# Interface mutations in a minibinder against a Bacillaceae competence protein

The binder covers a largely helical surface of a competence protein from Bacillaceae. A helix near the target's C-terminus forms the middle of this surface, with polar and basic side chains at one end and mostly hydrophobic ones toward the other. The 74-residue minibinder meets it mainly through an N-terminal loop and its second and fourth helices.

Target sequence: MEQTMRAVYRVSANTMAILPAAQGSIIYERNQTVVHCREKPLHIIRRSCLDGGSSLEGRLDAVRYKTKLARKLPIPINMEENWFAFPTAGLRDHDCCWVFYQHIDSVVASQGEGCHIYFRDQQMIAVKKSLYTLHRQLQRTGWIMSLFLIR

Starting binder sequence: SPKDLVDEHLLKDPEFIEEVKELYREGAAQGLLSEETKEAFRRFLREGDEESLRRFAGAVVWELPQALLRRKEQ

Co-folded model of the target and the binder:
């Protein structure tokens, strides 16, 4: 197996989560594929928004307008494919992960601090945030998804 | 339960409450909501208190996006 760090990563239907790493990002995809990318998570998210036809900033503005929420906003990545992602922390937080709502099966508290997010293919990531914090982000993302997609 | 975790600030926001009702009406019209969620709405209409609102809003916000994802896959 070639262990090549990509210079650029493009979000796809298989993208489940984007985690910060010492140099860039670690991306978890369906089918047990892990991709290492030189770009930081927010840069990957910003590119995915542009690939979808509008800036991250414009999408954040739209979410603020519809919900009156201020921070840690979930956003649509691709509404036609139902790709919605939420951050686990503030966007400038070095520990912020981005998780794709459509791939999540459940979130459970870990035995230590933090939680495990299980995806529909039973893969898991560990996030150092409380169950309450992650449930709140899940709820927000589901609400936002409904607002954008109900029609 | 995840359904019980609607933010207190949202439950006091009239715009949020009206938005959840609209999501309910449209979701129900499309056959996307369970009988449990419809009963939560009926209880909210009868009782109108914060607890019935929390249960109703939580049910809609949790259930509707899952139903929308399933519909897309079909």
């Amino acid at each position: 197996m070639e262990q090549t760090m990509r210079a650029v990563y493009r979000v796809s239907a298989n993208t489940m989560a984007i985690l910060p790493a010492a140099q860039g990002s670690i991306i978890y995809e369906r089918n047990q594929t892990v991709v290492h990318c030189r770009e930081k998570p927010l840069h990957i998210i910003r590119r995915s928004c542009l690939d979808g036809g509008s800036s991250l900033e414009g999408r954040l503005d739209a979410v603020r307008y519809k919900t009156k929420l201020a921070r840690k906003l979930p956003i649509p990545i691709n509404m036609e494919e139902n790709w919605f992602a939420f951050p686990t922390a503030g966007l400038r937080d070095h520990d912020c992960c981005w998780v794709f709502y459509q791939h999540i099966d459940s979130v459970v508290a870990s035995q230590g601090e933090g939680c495990h997010i299980y995806f529909r293919d039973q893969q898991m990531i560990a996030v150092k945030k409380s169950l309450y914090t992650l449930h709140r982000q899940l709820q927000r993302t589901g609400w936002i998804m409904s607002l954008f997609l109900i029609r | 339960s995840p359904k019980d975790l609607v933010d207190e600030h949202l439950l006091k926001d009239p715009e949020f409450i009206e938005e959840v009702k609209e999501l309910y009406r449209e979701g129900a019209a499309q056959g996307l909501l369970s009988e449990e969620t419809k009963e939560a709405f009926r209880r909210f209409l009868r009782e109108g208190d914060e607890e019935s609102l929390r249960r109703f809003a939580g049910a809609v916000v949790w259930e509707l996006p899952q139903a929308l994802l399933r519909r897309k896959e079909q």

All structures and outcomes described here are computed predictions that have not been tested by experiment. Each variant is built on and compared with the template, meaning the best design up to that point.

## 1. E73D

If E73D is made in the starting design, binding to the target is likely to be comparable. Binder E73, at the end of helix 4, forms a salt bridge with target R120. Aspartate keeps the charge but is one methylene shorter and holds no stable contact, which suggests that this peripheral bridge contributes little. The starting design remains the template.

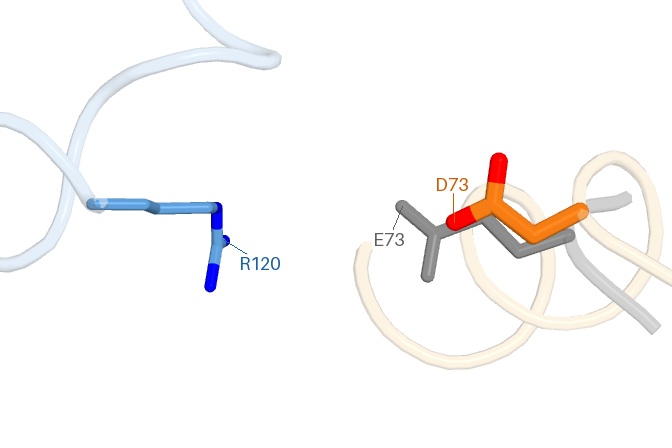
E73D is shown beside target R120, with the old side chain in gray, the new one in orange and the target in blue. In every panel, a dashed line is a polar contact in that particular model; the description keeps to bonds found in a majority of the models.

## 2. E19Q

The predicted affinity of the E19Q variant, set against the template, comes out ahead. In helix 2, binder E19 rests against target L147. Glutamine keeps that contact and adds hydrogen bonds to target W143 and the backbone of target K66. Its amide can donate a hydrogen bond, which a charged carboxylate cannot, and this probably explains the gain from a side chain of nearly the same size. E19Q is carried forward.

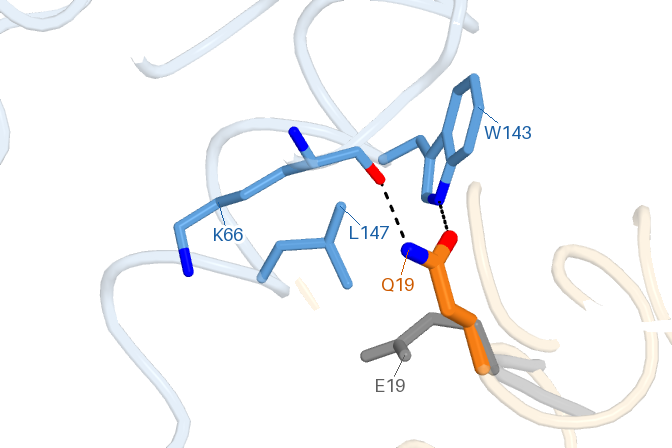
E19Q is shown with target K66, W143 and L147.

## 3. L64H

For the L64H variant, the modelled strength of binding shrinks. Binder L64, in helix 4, lies against target S146 and I150. Histidine stays on S146 and hydrogen-bonds to it, but leaves I150. Contacts also shift nearby: binder L23 and P65 lose target L147 and M145, respectively, while binder E22 and L68 reach target I150 and L149. The new interactions apparently do not make up for leucine's nonpolar fit, and the template keeps L64.

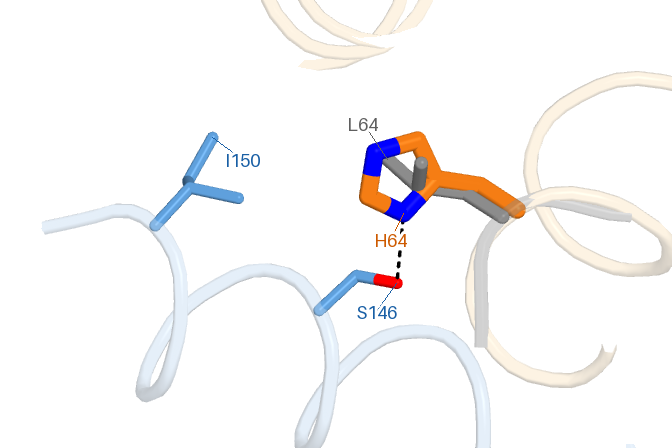
L64H is shown with target S146 and I150.

## 4. G27I

G27I is evaluated for its effect on binding, and the prediction is strongly unfavorable. Binder G27, in helix 2, only grazes target I150, whereas isoleucine presses against it. Binder L68 gains target L149, but binder L64 loses I150, the hydrogen bond from binder Q19 to target W143 breaks, and so does the salt bridge from binder E15 to target K68. A bulky, branched residue here plausibly wedges the helix out of position. Glycine is retained.

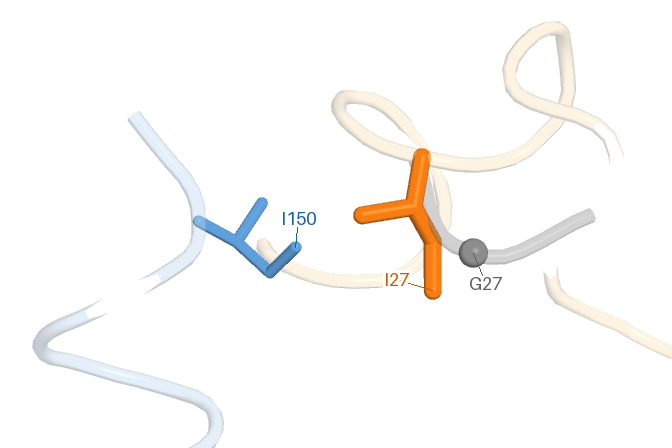
G27I is shown next to target I150.

## 5. L5S

When L5S is introduced into the template, predicted binding holds steady. Binder L5, in the N-terminal loop, touches target Y132 and H135, and the small, polar serine reaches only H135. Leucine's contact with Y132 therefore seems to add little. The mutation is not adopted.

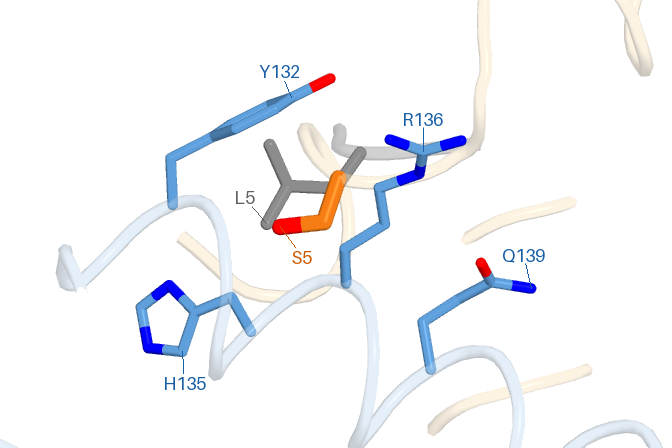
L5S is shown with target Y132, H135, R136 and Q139.

## 6. P65Y

If P65Y is made, binding is likely to be far poorer. Binder P65, in helix 4, nestles among target Y101, G142 and M145. The tyrosine variant cannot be placed reliably on the target, so there are no new contacts to interpret. Because G142 has no side chain, the binder can approach closely here, and a large aromatic ring probably has no room. The template keeps P65.

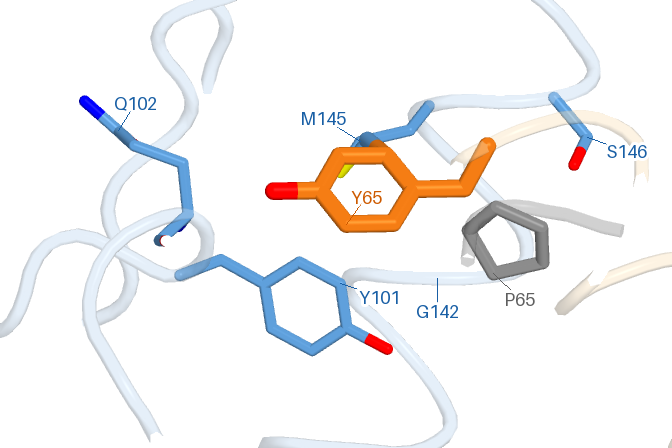
P65Y is shown with target Y101, Q102, G142, M145 and S146.

## 7. L64R and P65I

The computed affinity of the variant carrying L64R and P65I comes out far behind that of the template. The original helix 4 pair spans target Y101, G142, M145, S146 and I150, and the double mutant has no dependable binding geometry. A charge beside a hydrophobic patch and a branched side chain in a tight space could each be disruptive, but their effects cannot be separated. Neither mutation is kept.

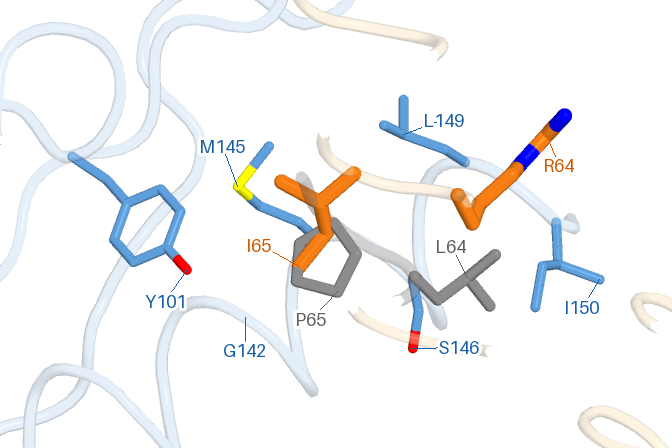
L64R and P65I are shown with target Y101, G142, M145, S146, L149 and I150.

## 8. L64V and K72R

For the variant with L64V and K72R, both in helix 4, the expected strength of binding falls. Valine at binder position 64 keeps target S146 but falls short of I150. Arginine at binder position 72 stays against target E81 and N82, trading lysine's hydrogen bond to the target E80 backbone for a salt bridge with E81. Elsewhere, binder Q66 loses its hydrogen bond to target R120, and binder L68 gains target L149.

The loss of I150 echoes L64H and makes position 64 a reasonable suspect, although neither mutation is tested alone. The template is unchanged.

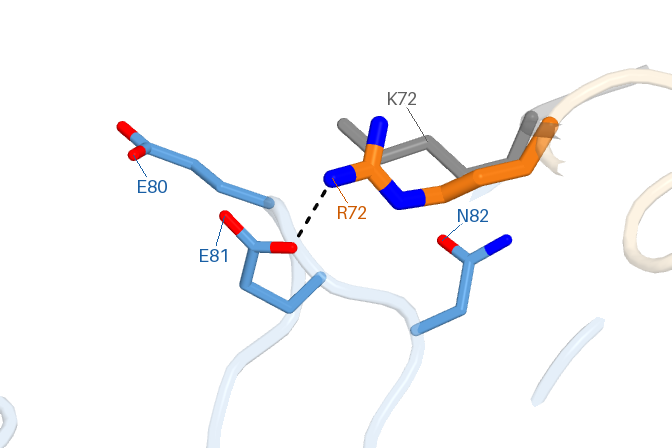
K72R is shown with target E80, E81 and N82.

## 9. L10F

L10F is assessed for its effect on binding, and the computed call is neutral. Binder L10, in helix 1, leans on target W143. Phenylalanine keeps that contact and extends to target L69 and R140, while binder Q19 also settles against W143. The contacts do not explain why the broader footprint brings no benefit. L10 stays in the template.

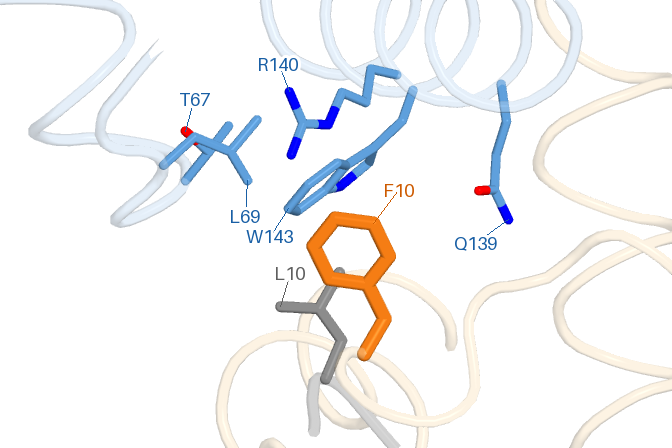
L10F is shown with target T67, L69, Q139, R140 and W143.

## 10. L5F and D7E

When L5F and D7E are introduced together into the N-terminal loop, predicted binding improves. Binder F5 keeps leucine's contacts with target Y132 and H135 and spreads onto R136 and Q139. Binder D7 forms a salt bridge with target R136, whereas the longer E7 lies along R136 and pairs with target R140. The hydrogen bond from binder Q66 to target R120 is lost.

Fuller coverage of the polar end of the target helix may account for the gain, but neither mutation can be credited individually. Both are carried forward.

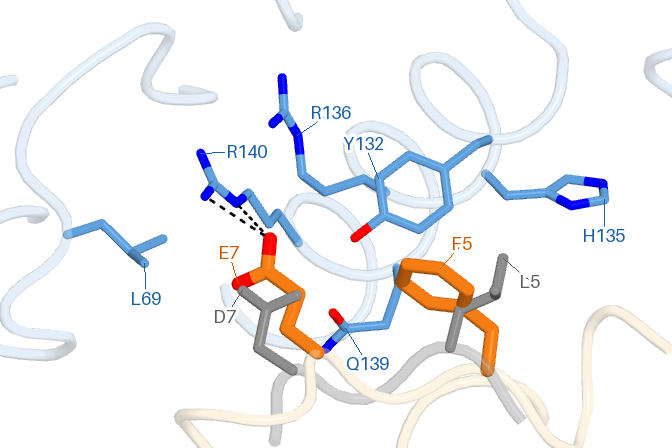
L5F and D7E are shown with target L69, Y132, H135, R136, Q139 and R140.

## 11. Q19V

If Q19V is made, binding is likely to be weaker. Valine still touches target W143, but gives up glutamine's contact with target L147 and its hydrogen bonds to W143 and the target K66 backbone. Taken with E19Q, this suggests that the position benefits from both the reach of glutamine and its amide. The template keeps Q19.

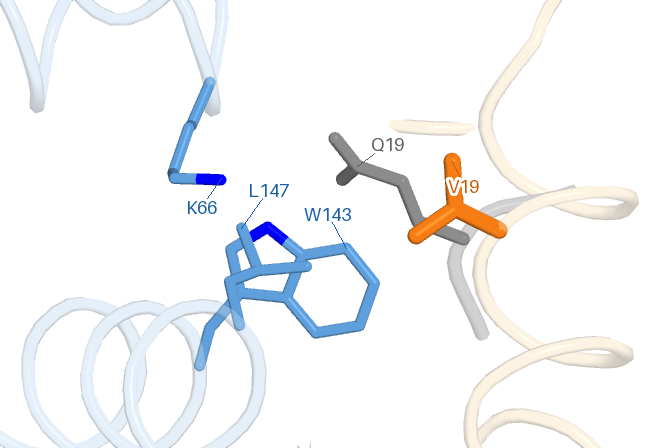
Q19V is shown with target K66, W143 and L147.

## 12. D13K

The modelled affinity of the D13K variant comes out even with that of the template. Binder position 13 lies in the loop between helices 1 and 2, where neither residue makes lasting contact with the target. That probably explains why a charge reversal is tolerated. The distant hydrogen bond from binder Q66 to target R120 returns without evident benefit, and D13K is not adopted.

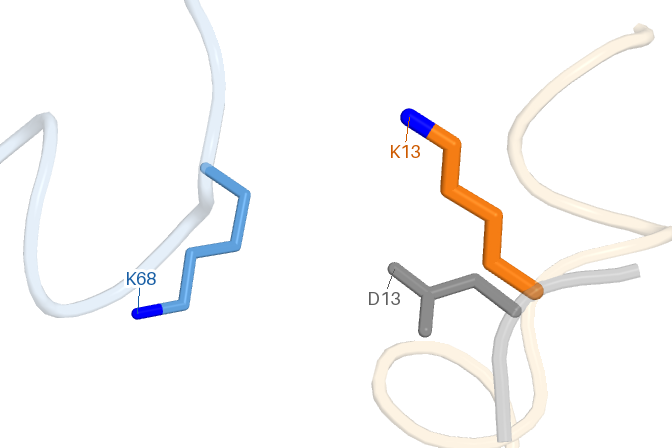
D13K is shown with target K68.

## 13. L23V

For the L23V variant, the predicted strength of binding persists. Binder L23, in helix 2, meets target S146, L147 and I150, whereas valine meets W143 and I150. Contacts around target W143 rearrange: binder V20 moves onto it, binder L10 leaves it, and binder Q19 no longer hydrogen-bonds to it. The new nonpolar contacts may offset the losses. The template retains L23.

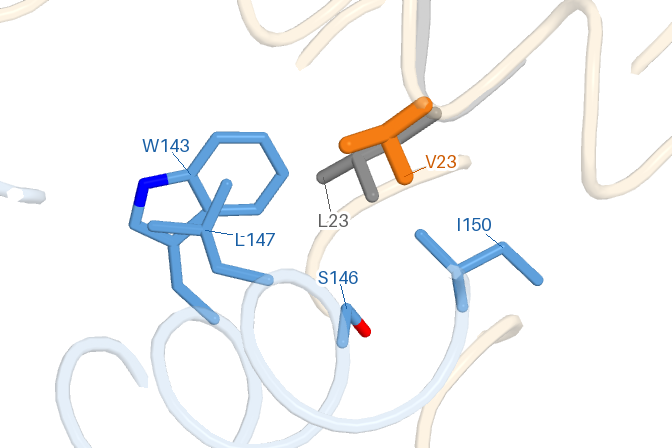
L23V is shown with target W143, S146, L147 and I150.

## 14. E7L

E7L is evaluated for its effect on binding, and the prediction is neutral. Leucine cannot form the salt bridge between binder E7 and target R140, but lies along target R136, Q139 and R140. The loop also shifts: binder F5 leaves target Y132, H135 and R136, binder V6 takes up Y132 and H135, and the backbone of binder D4 hydrogen-bonds to target Q139.

The loop appears to have alternative arrangements of similar quality, so the salt bridge is probably not essential. E7 is retained.

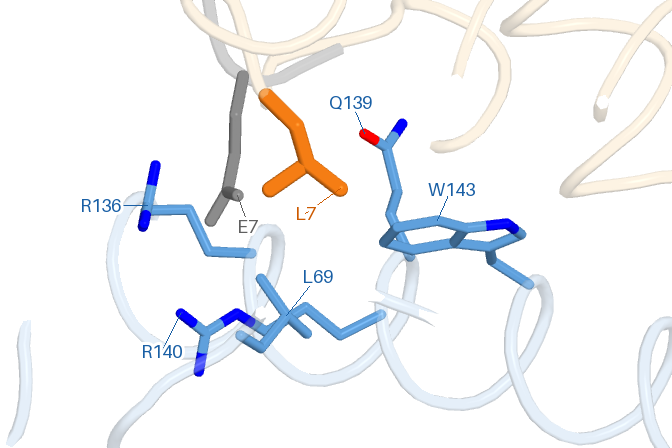
E7L is shown with target L69, R136, Q139, R140 and W143.

## 15. P65V

When P65V is introduced into the template, computed binding declines. Valine keeps target Y101 and G142 but loses M145. Binder Q66 no longer hydrogen-bonds to target Y101, and binder L69 parts from target N82 and Y101. New contacts from binder V61 to target G142, and from binder L68 to target M145 and I150, evidently do not compensate. As with the larger replacements, the likely inference is that proline's compact ring seats helix 4 better. P65 stays.

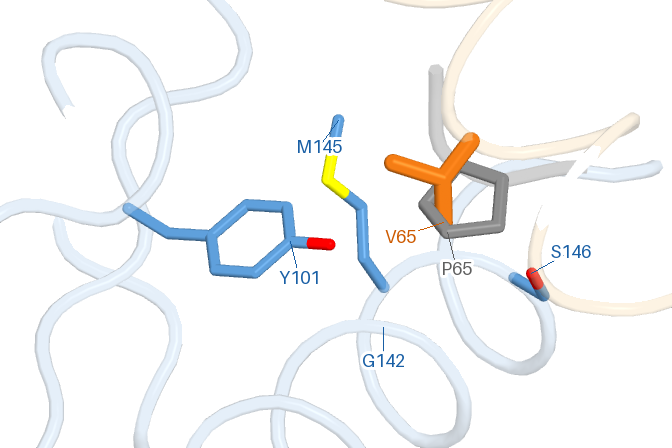
P65V is shown with target Y101, G142, M145 and S146.

## 16. P2R

If P2R is made, binding is likely to be better. Binder P2, near the start of the N-terminal loop, only brushes target H135, whereas arginine lies against it. Binder E7 also draws closer to target Q139 and R140 and gains a hydrogen bond to Q139. Arginine forms no salt bridge, so the benefit may come from its reach or from freeing the loop of proline's backbone constraint. P2R is carried forward.

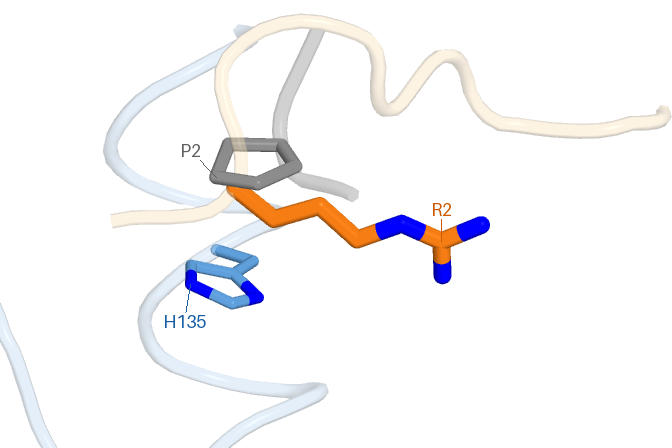
P2R is shown next to target H135.

## Final design and interface preferences

The best design combines P2R, L5F, D7E and E19Q, and is predicted to bind far better than the starting design, with a confidently modelled interface.

Final binder sequence: SRKDFVEEHLLKDPEFIEQVKELYREGAAQGLLSEETKEAFRRFLREGDEESLRRFAGAVVWELPQALLRRKEQ

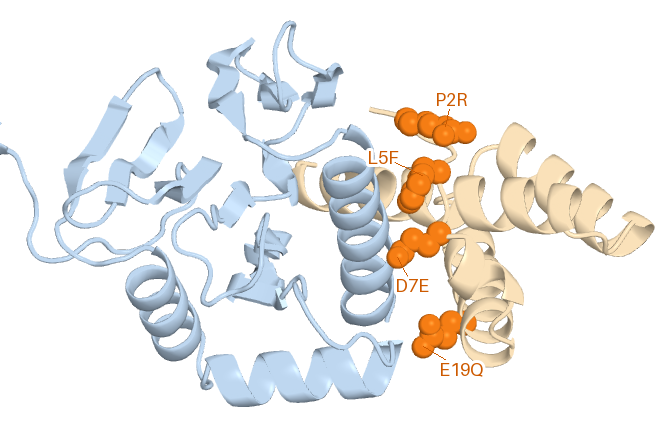
The whole final complex is shown with the target in pale blue, the binder in pale orange and the side chains that differ from the start as orange spheres.

The predictions favor a close, nonpolar fit against the target helix from G142 to I150. Among the residues tried, the binder does best with compact proline at 65, leucine at 64 to reach target I150, and glycine at 27. Binder L10, F16 and V61 surround target W143, and beside them position 19 favors glutamine, which can hydrogen-bond to the target K66 backbone. Binder Q66, L69 and K72 extend the interface toward target Y101 and N82, though their individual contributions are untested.

At the polar end of the target helix, the predictions favor longer side chains on the binder loop: arginine at 2, and phenylalanine at 5 together with glutamate or leucine at 7. Binder positions 10 and 23 accept the alternative hydrophobic residues tried, and positions 13 and 73 appear tolerant. The changes to avoid are added bulk at 27, replacement of proline at 65, polar or shorter residues at 64, and loss of the amide at 19.